The target was a PqqD family protein from Leptolyngbya. Its binding site spanned several strands, a loop and an adjoining helical surface, and the binder was a nanobody. All structures and outcomes described here were computed, and none rests on a binding measurement.

Target sequence: MLKHPQITLTDSLLNQQKYQIADDVLYRQVDTEAILLSISGGAYYSLNETSIYIWDALKNQQPLASAVDRILDEYDVERTQVLTDLQQVLQDLSAYGLISPVNLE

Starting nanobody, numbered sequentially along the chain: QVQLVESGGGLVQPGGSLRLSCAASGSTVSLYDHGWYRQAPGKQRELVAHITSSGVTFYADSVKGRFTISRDNAKNTVYLQMNSLKPEDTAVYYCNERPAIPVRNGIHKLGPPRSWGQGTQVTVSS

Here is the predicted structure of the unmutated complex.
Amino acid sequence: MLKHPQITLTDSLLNQQKYQIADDVLYRQVDTEAILLSISGGAYYSLNETSIYIWDALKNQQPLASAVDRILDEYDVERTQVLTDLQQVLQDLSAYGLISPVNLE
Amino acid sequence: QVQLVESGGGLVQPGGSLRLSCAASGSTVSLYDHGWYRQAPGKQRELVAHITSSGVTFYADSVKGRFTISRDNAKNTVYLQMNSLKPEDTAVYYCNERPAIPVRNGIHKLGPPRSWGQGTQVTVSS
Repeated sequence: MLKHPQITLTDSLLNQQKYQIADDVLYRQVDTEAILLSISGGAYYSLNETSIYIWDALKNQQPLASAVDRILDEYDVERTQVLTDLQQVLQDLSAYGLISPVNLE
Repeated sequence: QVQLVESGGGLVQPGGSLRLSCAASGSTVSLYDHGWYRQAPGKQRELVAHITSSGVTFYADSVKGRFTISRDNAKNTVYLQMNSLKPEDTAVYYCNERPAIPVRNGIHKLGPPRSWGQGTQVTVSS
């Protein structure tokens, strides 16, 4: 029987869905924030300091758990808050065509 | 009603430079997003550069480091400075203007173009 030392939102997201970045997404970093632009999706999205770690993991095809771990290492925040924020960022990026779920195809 | 007029195109040698202008009337350029697009014969129109109303700039990979989009609010004009031009840059260049509507924290939705210019030809040939 598999132990659940921590079934987290990040672990659940990694087990259920993978994401890829849309082909037409442009990225511009300004200081500690960034902006993503999709012309075909008709939107742009501002990433704050911590959301950039999520984007970097997606761009580099790294596990999203690694972005969560980096955020927890650098910021004094609760894991549950990071996972809630991660879920919201992924939902927003997907809704505006900046990323796509892969395992749902 | 918004009108955009492009100018500054022409014939230039490879390695040369041109500055395109997109003069707007019927709008205030600082309130909108603007884009430069290009279309070569037999090809689809493609984004070259985009500037947000707040001044953040984006570039297609094929022009990064060579082209610069900018805005002069006093002249109500958007510019595209094109340096190190290559034959592949030969195209008709168009500007457009789009509203950017805040929807939620960190998200702006781009409306459809309010206007397109009629285009200016850039030809890079020896």

In the starting model, the binder's CDR2 lay across target Leu26, Tyr27, Arg28, Ile35 and Leu37 and reached Tyr44. Its CDR3 paired backbone to backbone with target Gly42, Tyr44 and Ser46 and extended to the target's helical Asp92 and Tyr96. Every edit was made to the binder, and each trial was compared with the working design, the best obtained up to that point.

Trial 1 changed Gly106 to Tyr and Ile107 to Lys, and came out far behind in the prediction. In CDR3, Gly106 had made a backbone hydrogen bond with target Ser46, while Ile107 had rested against target Tyr45, Asp92 and Tyr96. The variant could not be placed reliably; crowding at the glycine or a charge between aromatic rings may have been responsible.

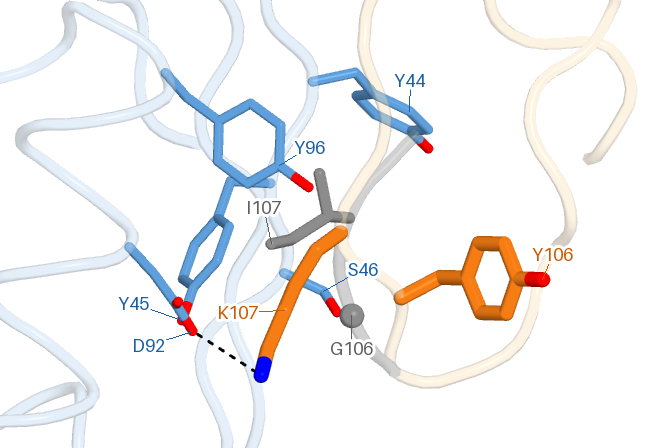
Ile107 to Lys and Gly106 to Tyr, with old side chains gray, new ones orange, and target Tyr44, Tyr45, Ser46, Asp92 and Tyr96 blue. Throughout, dashed lines are the polar contacts of just the one model drawn; the text goes by what most predictions agree on, which may be fewer bonds.

In trial 2, Tyr59 to Phe and Val103 to Ile left predicted binding essentially unchanged. Before and after these conservative edits, the positions only grazed target Leu26 and Tyr96, respectively. Neither edit was kept.

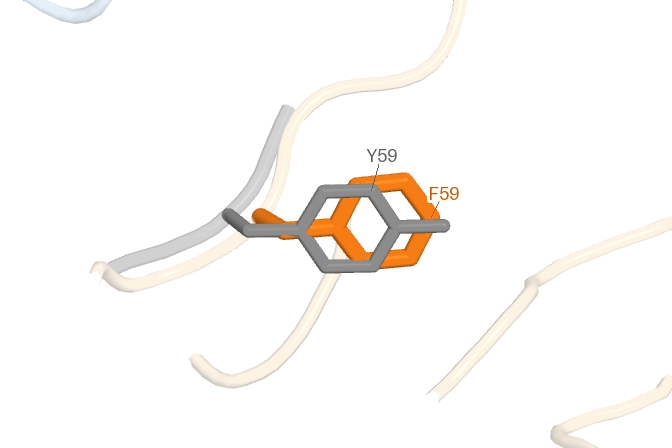
Tyr59 to Phe, with no target residue near enough to draw.

Trial 3, Ile107 to Phe with Lys109 to Gln, underperformed in silico. No dependable pose emerged. Lys109 had only brushed target Gly42 and Ala43, so replacing the closely packed Ile107 with a ring seemed the likelier cause, although the edits were not separated.

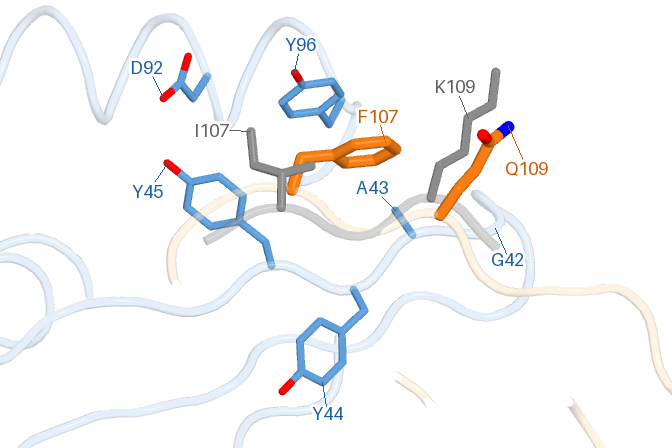
Ile107 to Phe and Lys109 to Gln, with target Gly42, Ala43, Tyr45, Asp92 and Tyr96.

Lys109 to Ser and Leu110 to Ile, in trial 4, were predicted to impair binding. Leu110 had hydrogen-bonded to the backbone of target Gly42 and lain against both Gly42 and Tyr44. Isoleucine branches closer to the backbone and might have fitted less well, but the variant's position was uncertain.

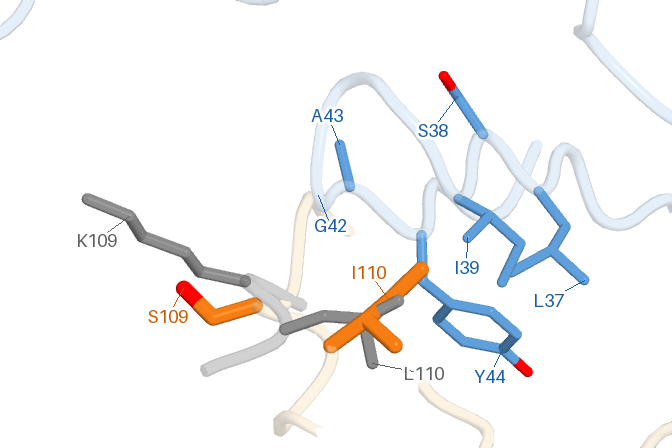
Leu110 to Ile and Lys109 to Ser, with target Leu37, Ile39, Gly42, Ala43 and Tyr44.

Trial 5 combined Tyr59 to His with Gly106 to Tyr, and predicted binding was much weaker. The complex could not be modelled with confidence. Tyr59 had been peripheral, and both variants carrying Tyr106 had fared very poorly, suggesting that the backbone pairing with target Ser46 needed glycine's small size or flexibility.

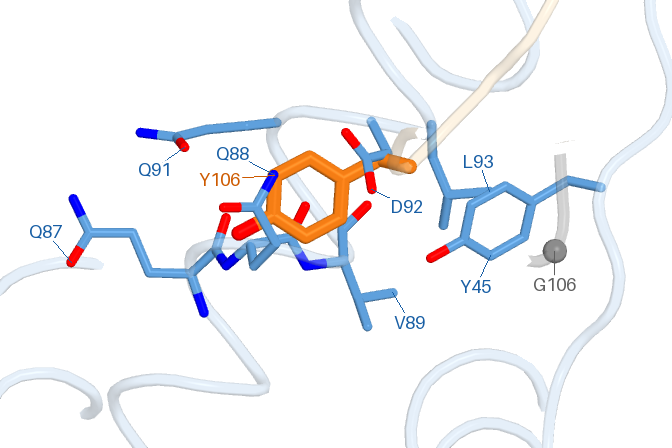
Gly106 to Tyr, with the variant laid onto the earlier pose, near target Tyr45, Gln88, Gln91 and Asp92.

The edits of trial 6, Phe58 to Leu and His108 to Ile, were computed to be unfavorable. Phe58 in CDR2 had covered target Leu26, Tyr27, Arg28, Ile35 and Leu37, and His108 in CDR3 had met target Tyr44 through packing and a backbone hydrogen bond. Losing these flat rings plausibly reduced the fit, though no reliable pose was available to confirm it.

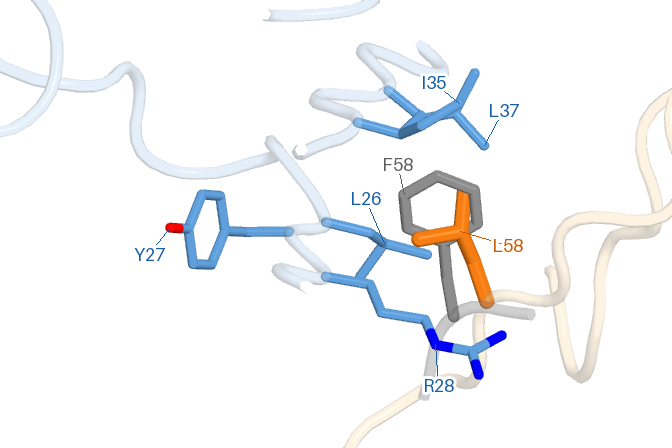
Phe58 to Leu, with target Leu26, Tyr27, Arg28, Ile35 and Leu37.

With Thr57 to Phe and Leu110 to Phe, trial 7 came out behind in the prediction. Its binding geometry was unresolved. Thr57 had hydrogen-bonded to target Arg28 through both backbone and side chain, and phenylalanine lacks the hydroxyl. A ring at position 110 might also have crowded target Gly42.

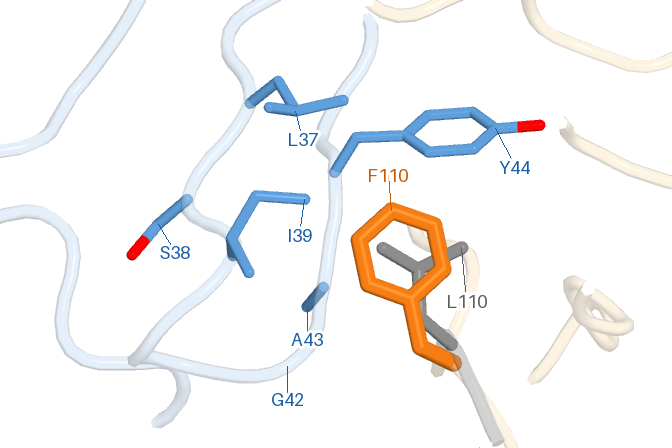
Leu110 to Phe, with target Leu37, Ile39, Gly42 and Tyr44.

Trial 8 changed Pro99 to Glu and Asn105 to Pro, and outperformed the working design in silico. Neither CDR3 position made lasting contact with the target before or after, so contacts did not explain the gain. Proline restricts the backbone, and relocating it may have favored the loop's bound shape. Both edits entered the working design.

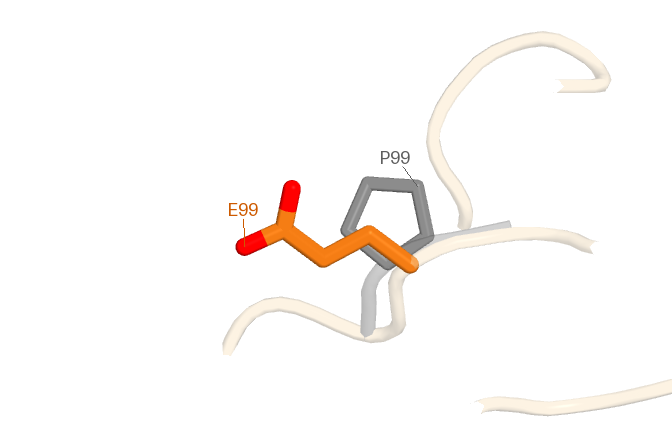
Pro99 to Glu, with no target residue near enough to draw.

In trial 9, Ala100 to Leu and Val103 to Met weakened predicted binding. Leu100 still lay against target Tyr44, while Met103 lost the light touch on target Tyr96. Binder His50 and Leu110 gained contact with target Ile39, and binder Val56 with target Val30, but Leu110 left Tyr44. The larger residue at position 100 may have disturbed the packing around that ring.

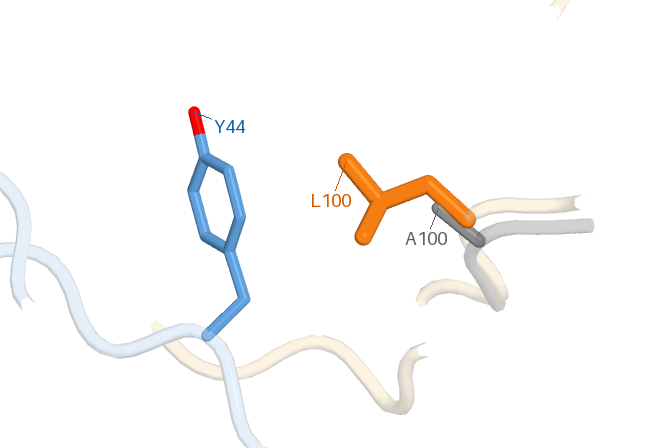
Ala100 to Leu, with target Tyr44.

Val56 to Gln and Phe58 to Trp, in trial 10, were computed to be strongly unfavorable. Position 56 kept target Ile35 but lost Arg28, and Trp58 kept target Leu26, Tyr27 and Arg28 but lost Ile35 and Leu37. Binder Thr57 also gave up a hydrogen bond to Arg28. Together, the polar amide and larger ring apparently unseated CDR2 from this largely hydrophobic patch.

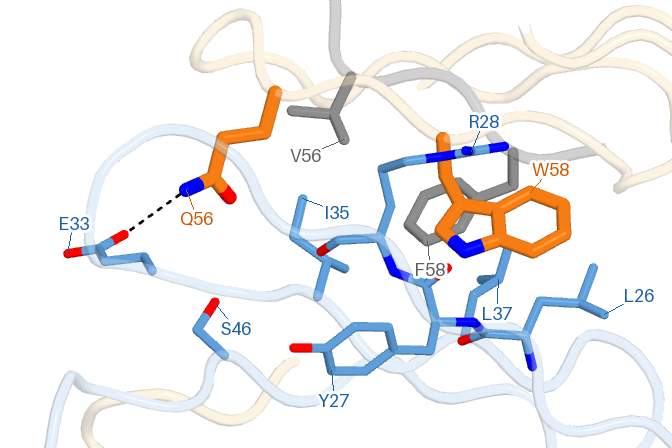
Phe58 to Trp and Val56 to Gln, with target Leu26, Tyr27, Arg28, Ile35 and Leu37.

Trial 11, Thr52 to Ile with Arg104 to Leu, came out about level in the prediction. Position 52 stayed on target Tyr44, whereas position 104 traded its salt bridge with target Asp92 for a glancing contact with Tyr96. New packing of binder His50, Val56 and Val103 against target Ile39, Val30 and Tyr96, respectively, may have offset that loss. The edits were not retained.

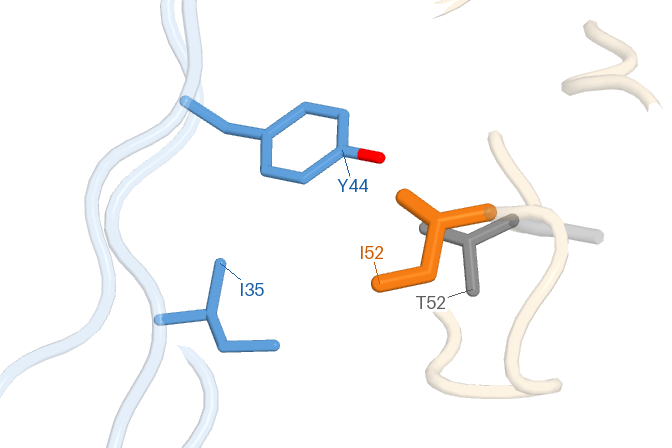
Thr52 to Ile, with target Ile35 and Tyr44.

Trial 12 introduced Ile107 to Phe and Leu110 to Trp, and underperformed by a wide margin in silico. Phe107 kept target Tyr45 and Tyr96 and added Ala43 and Tyr44, but lost Asp92. Trp110 retained the leucine's contacts and also reached target Leu37. The broader contacts did not account for the result, though the bulky rings may have strained the paired backbone.

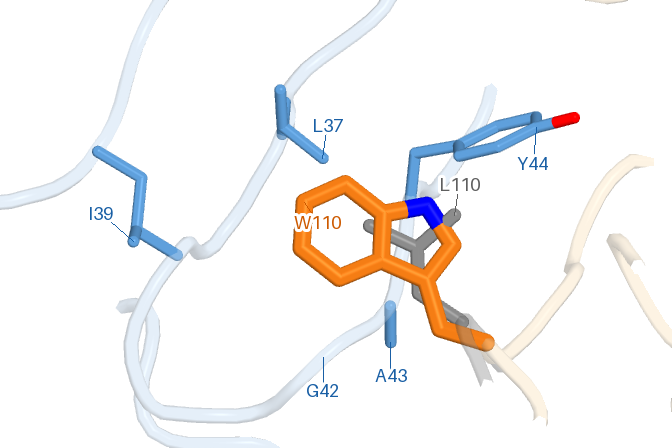
Leu110 to Trp, with target Leu37, Ile39, Gly42, Ala43 and Tyr44.

Tyr59 to Gln and Leu110 to Asp, in trial 13, were predicted to impair binding severely. No trustworthy pose was obtained. Because Tyr59 had scarcely reached target Leu26, the more plausible cause was a carboxylate where leucine had given nonpolar cover to target Gly42 and Tyr44.

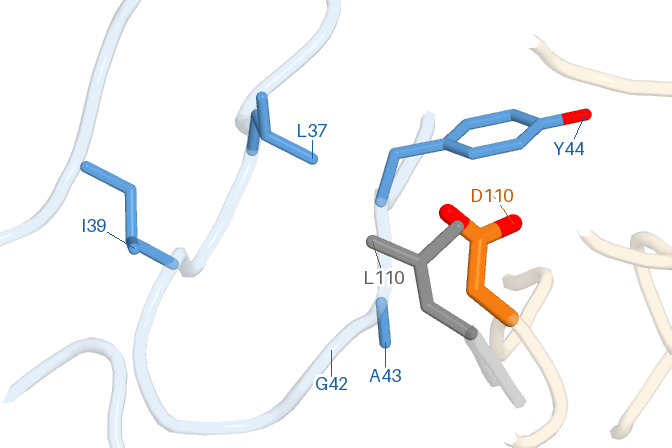
Leu110 to Asp, with target Leu37, Ile39, Gly42, Ala43 and Tyr44.

Trial 14 changed Thr52 to Leu and Val56 to Ile, and predicted binding was stronger. Leu52 remained against target Tyr44, while Ile56 kept target Ile35 and exchanged Arg28 for Val30. Somewhat larger aliphatic side chains in CDR2 probably matched this nonpolar strand surface better, although neither edit was tested alone. Both were carried into the working design.

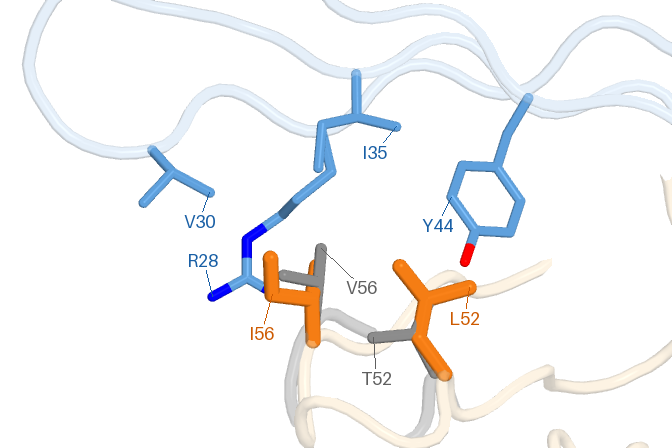
Val56 to Ile and Thr52 to Leu, with target Arg28, Val30, Ile35 and Tyr44.

In trial 15, Ala100 to Gly and Arg104 to Gly were computed to be roughly neutral. Gly100 only skimmed target Tyr44, the salt bridge to target Asp92 vanished, and binder Ile107 also lost contact with Asp92. As in trial 11, the bridge appeared dispensable, perhaps because water competes for such charges. The working design stayed as it was.

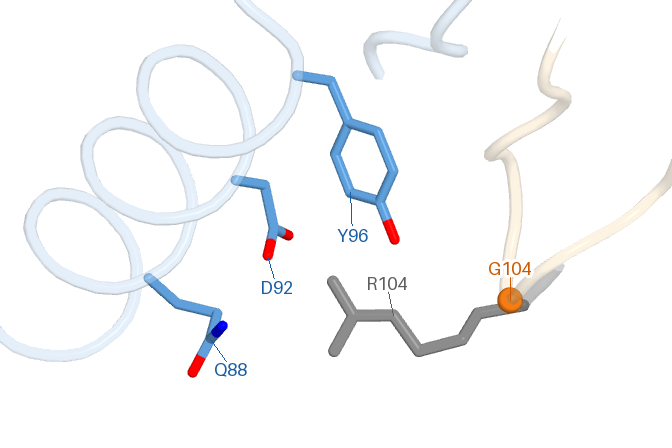
Arg104 to Gly, with target Gln88, Asp92 and Tyr96.

Trial 16 paired Ala100 to Gly with Gly111 to Leu and came out behind in the prediction. Position 100 left target Tyr44, and position 111 had no stable contact in either form. Binder Ile101 and Pro102 now engaged Tyr44 while binder Leu52 lost it, and binder Arg104 swapped its salt bridge for a backbone hydrogen bond to target Ser46. Since Gly100 had been tolerated in trial 15, Leu111 or the combination probably reshaped the loop.

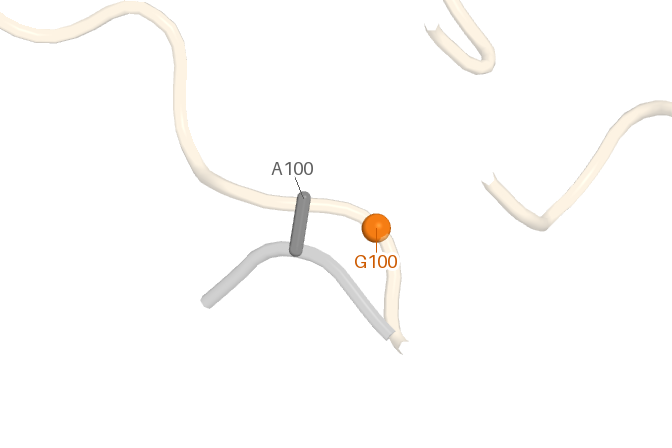
Ala100 to Gly, with the old binder laid onto the new pose and no target residue near enough to draw.

Asp33 to Leu and Lys109 to Phe, in trial 17, underperformed in silico. Leu33 in CDR1 settled against target Tyr44, which the aspartate had hardly reached, while Phe109 stayed marginal at target Gly42 and Ala43 and no longer brushed Tyr96. Binder Leu52 gained target Ile35, and binder Leu110 gained target Ile39 and Ala43. These mostly added contacts left the decline unexplained.

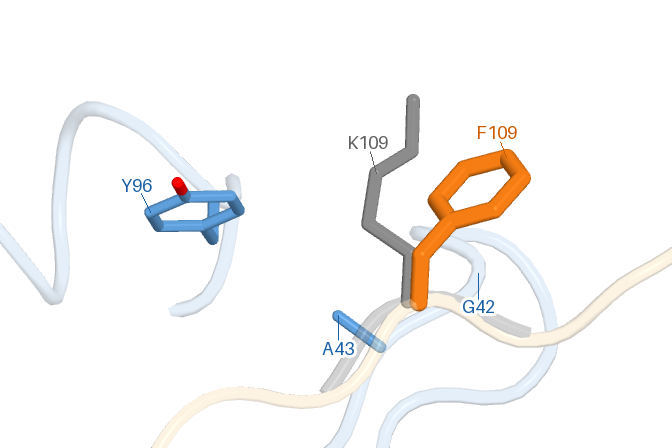
Lys109 to Phe, with target Gly42, Ala43 and Tyr96.

Trial 18 changed Leu52 to Thr and Arg104 to Tyr, and predicted binding was far weaker. Thr52 still met target Tyr44, but binder Ile56 lost target Val30, and Tyr104 offered no lasting contact in place of the salt bridge. Other replacements of Arg104 had been tolerated, which pointed toward the loss of Leu52, though a penalty specific to tyrosine remained possible.

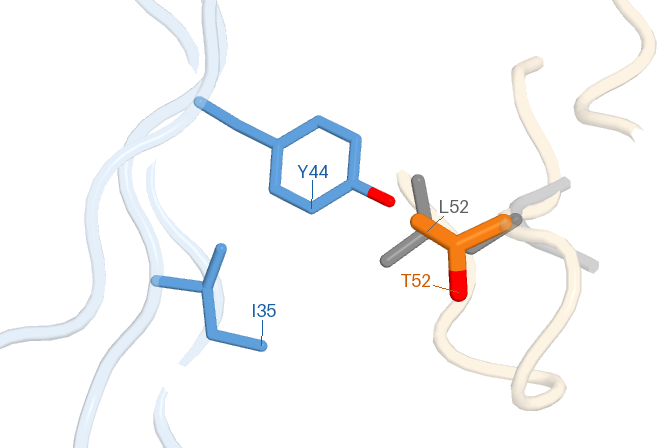
Leu52 to Thr, with target Ile35 and Tyr44.

In trial 19, Ala100 to Pro and Val103 to Leu were computed to be unfavorable. Pro100 lost target Tyr44, and position 103 moved from the edge of target Tyr96 onto Ile35. Binder Ile101 and Pro102 engaged Tyr44, binder Leu52 lost it, and the salt bridge to target Asp92 broke. The resemblance to trial 16 suggested that this alternative loop arrangement suited the site less well.

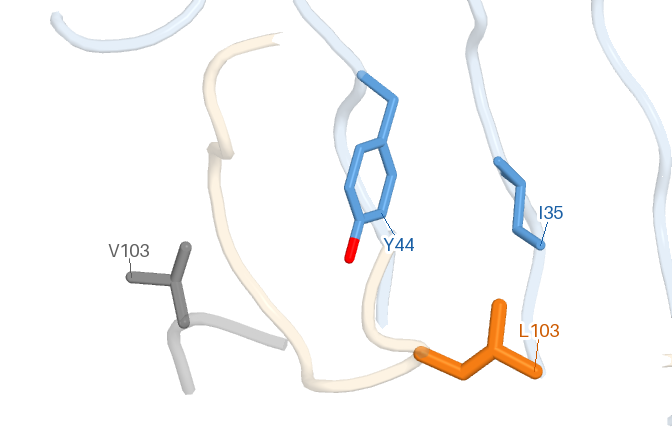
Val103 to Leu, with the old binder laid onto the new pose, near target Ile35 and Tyr44.

The best design overall came from trial 14 and carried Thr52 to Leu, Val56 to Ile, Pro99 to Glu and Asn105 to Pro. It came out far ahead of the starting nanobody in the prediction, and its interface was modelled with moderate confidence.

Final sequence: QVQLVESGGGLVQPGGSLRLSCAASGSTVSLYDHGWYRQAPGKQRELVAHILSSGITFYADSVKGRFTISRDNAKNTVYLQMNSLKPEDTAVYYCNEREAIPVRPGIHKLGPPRSWGQGTQVTVSS

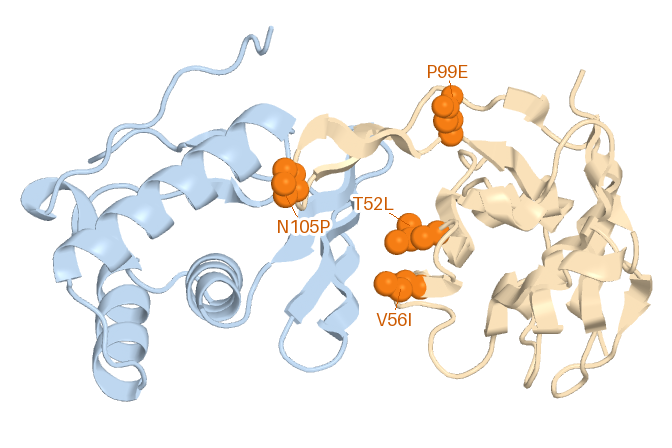
The whole final complex, with the target pale blue, the binder pale orange and side chains that differ from the start as orange spheres.

Taken together, the predictions favored a binder that covered the target's strands with CDR2 and paired with their edge through CDR3. In CDR2, this meant aliphatic Leu52 on target Tyr44 and Ile56 on target Val30 and Ile35, a hydrogen-bonding Thr57 at target Arg28, and Phe58 across the strand surface, joining binder His50 at target Leu37. In CDR3, they favored Gly106, His108 and Leu110 bonded to the target backbone, Ile107 against target Tyr45 and Tyr96, and a small residue at position 100. Glu99 and Pro105 were favored as a pair, possibly through loop shape, while the Arg104 salt bridge appeared optional.

The predictions disfavored variants with bulk at position 106, aromatic or charged residues at 107 or 110, or replacements for Phe58, although paired edits left each individual attribution an inference. Additional contacts alone did not ensure stronger predicted binding; moderately sized nonpolar side chains that preserved the CDR3 arrangement fared best.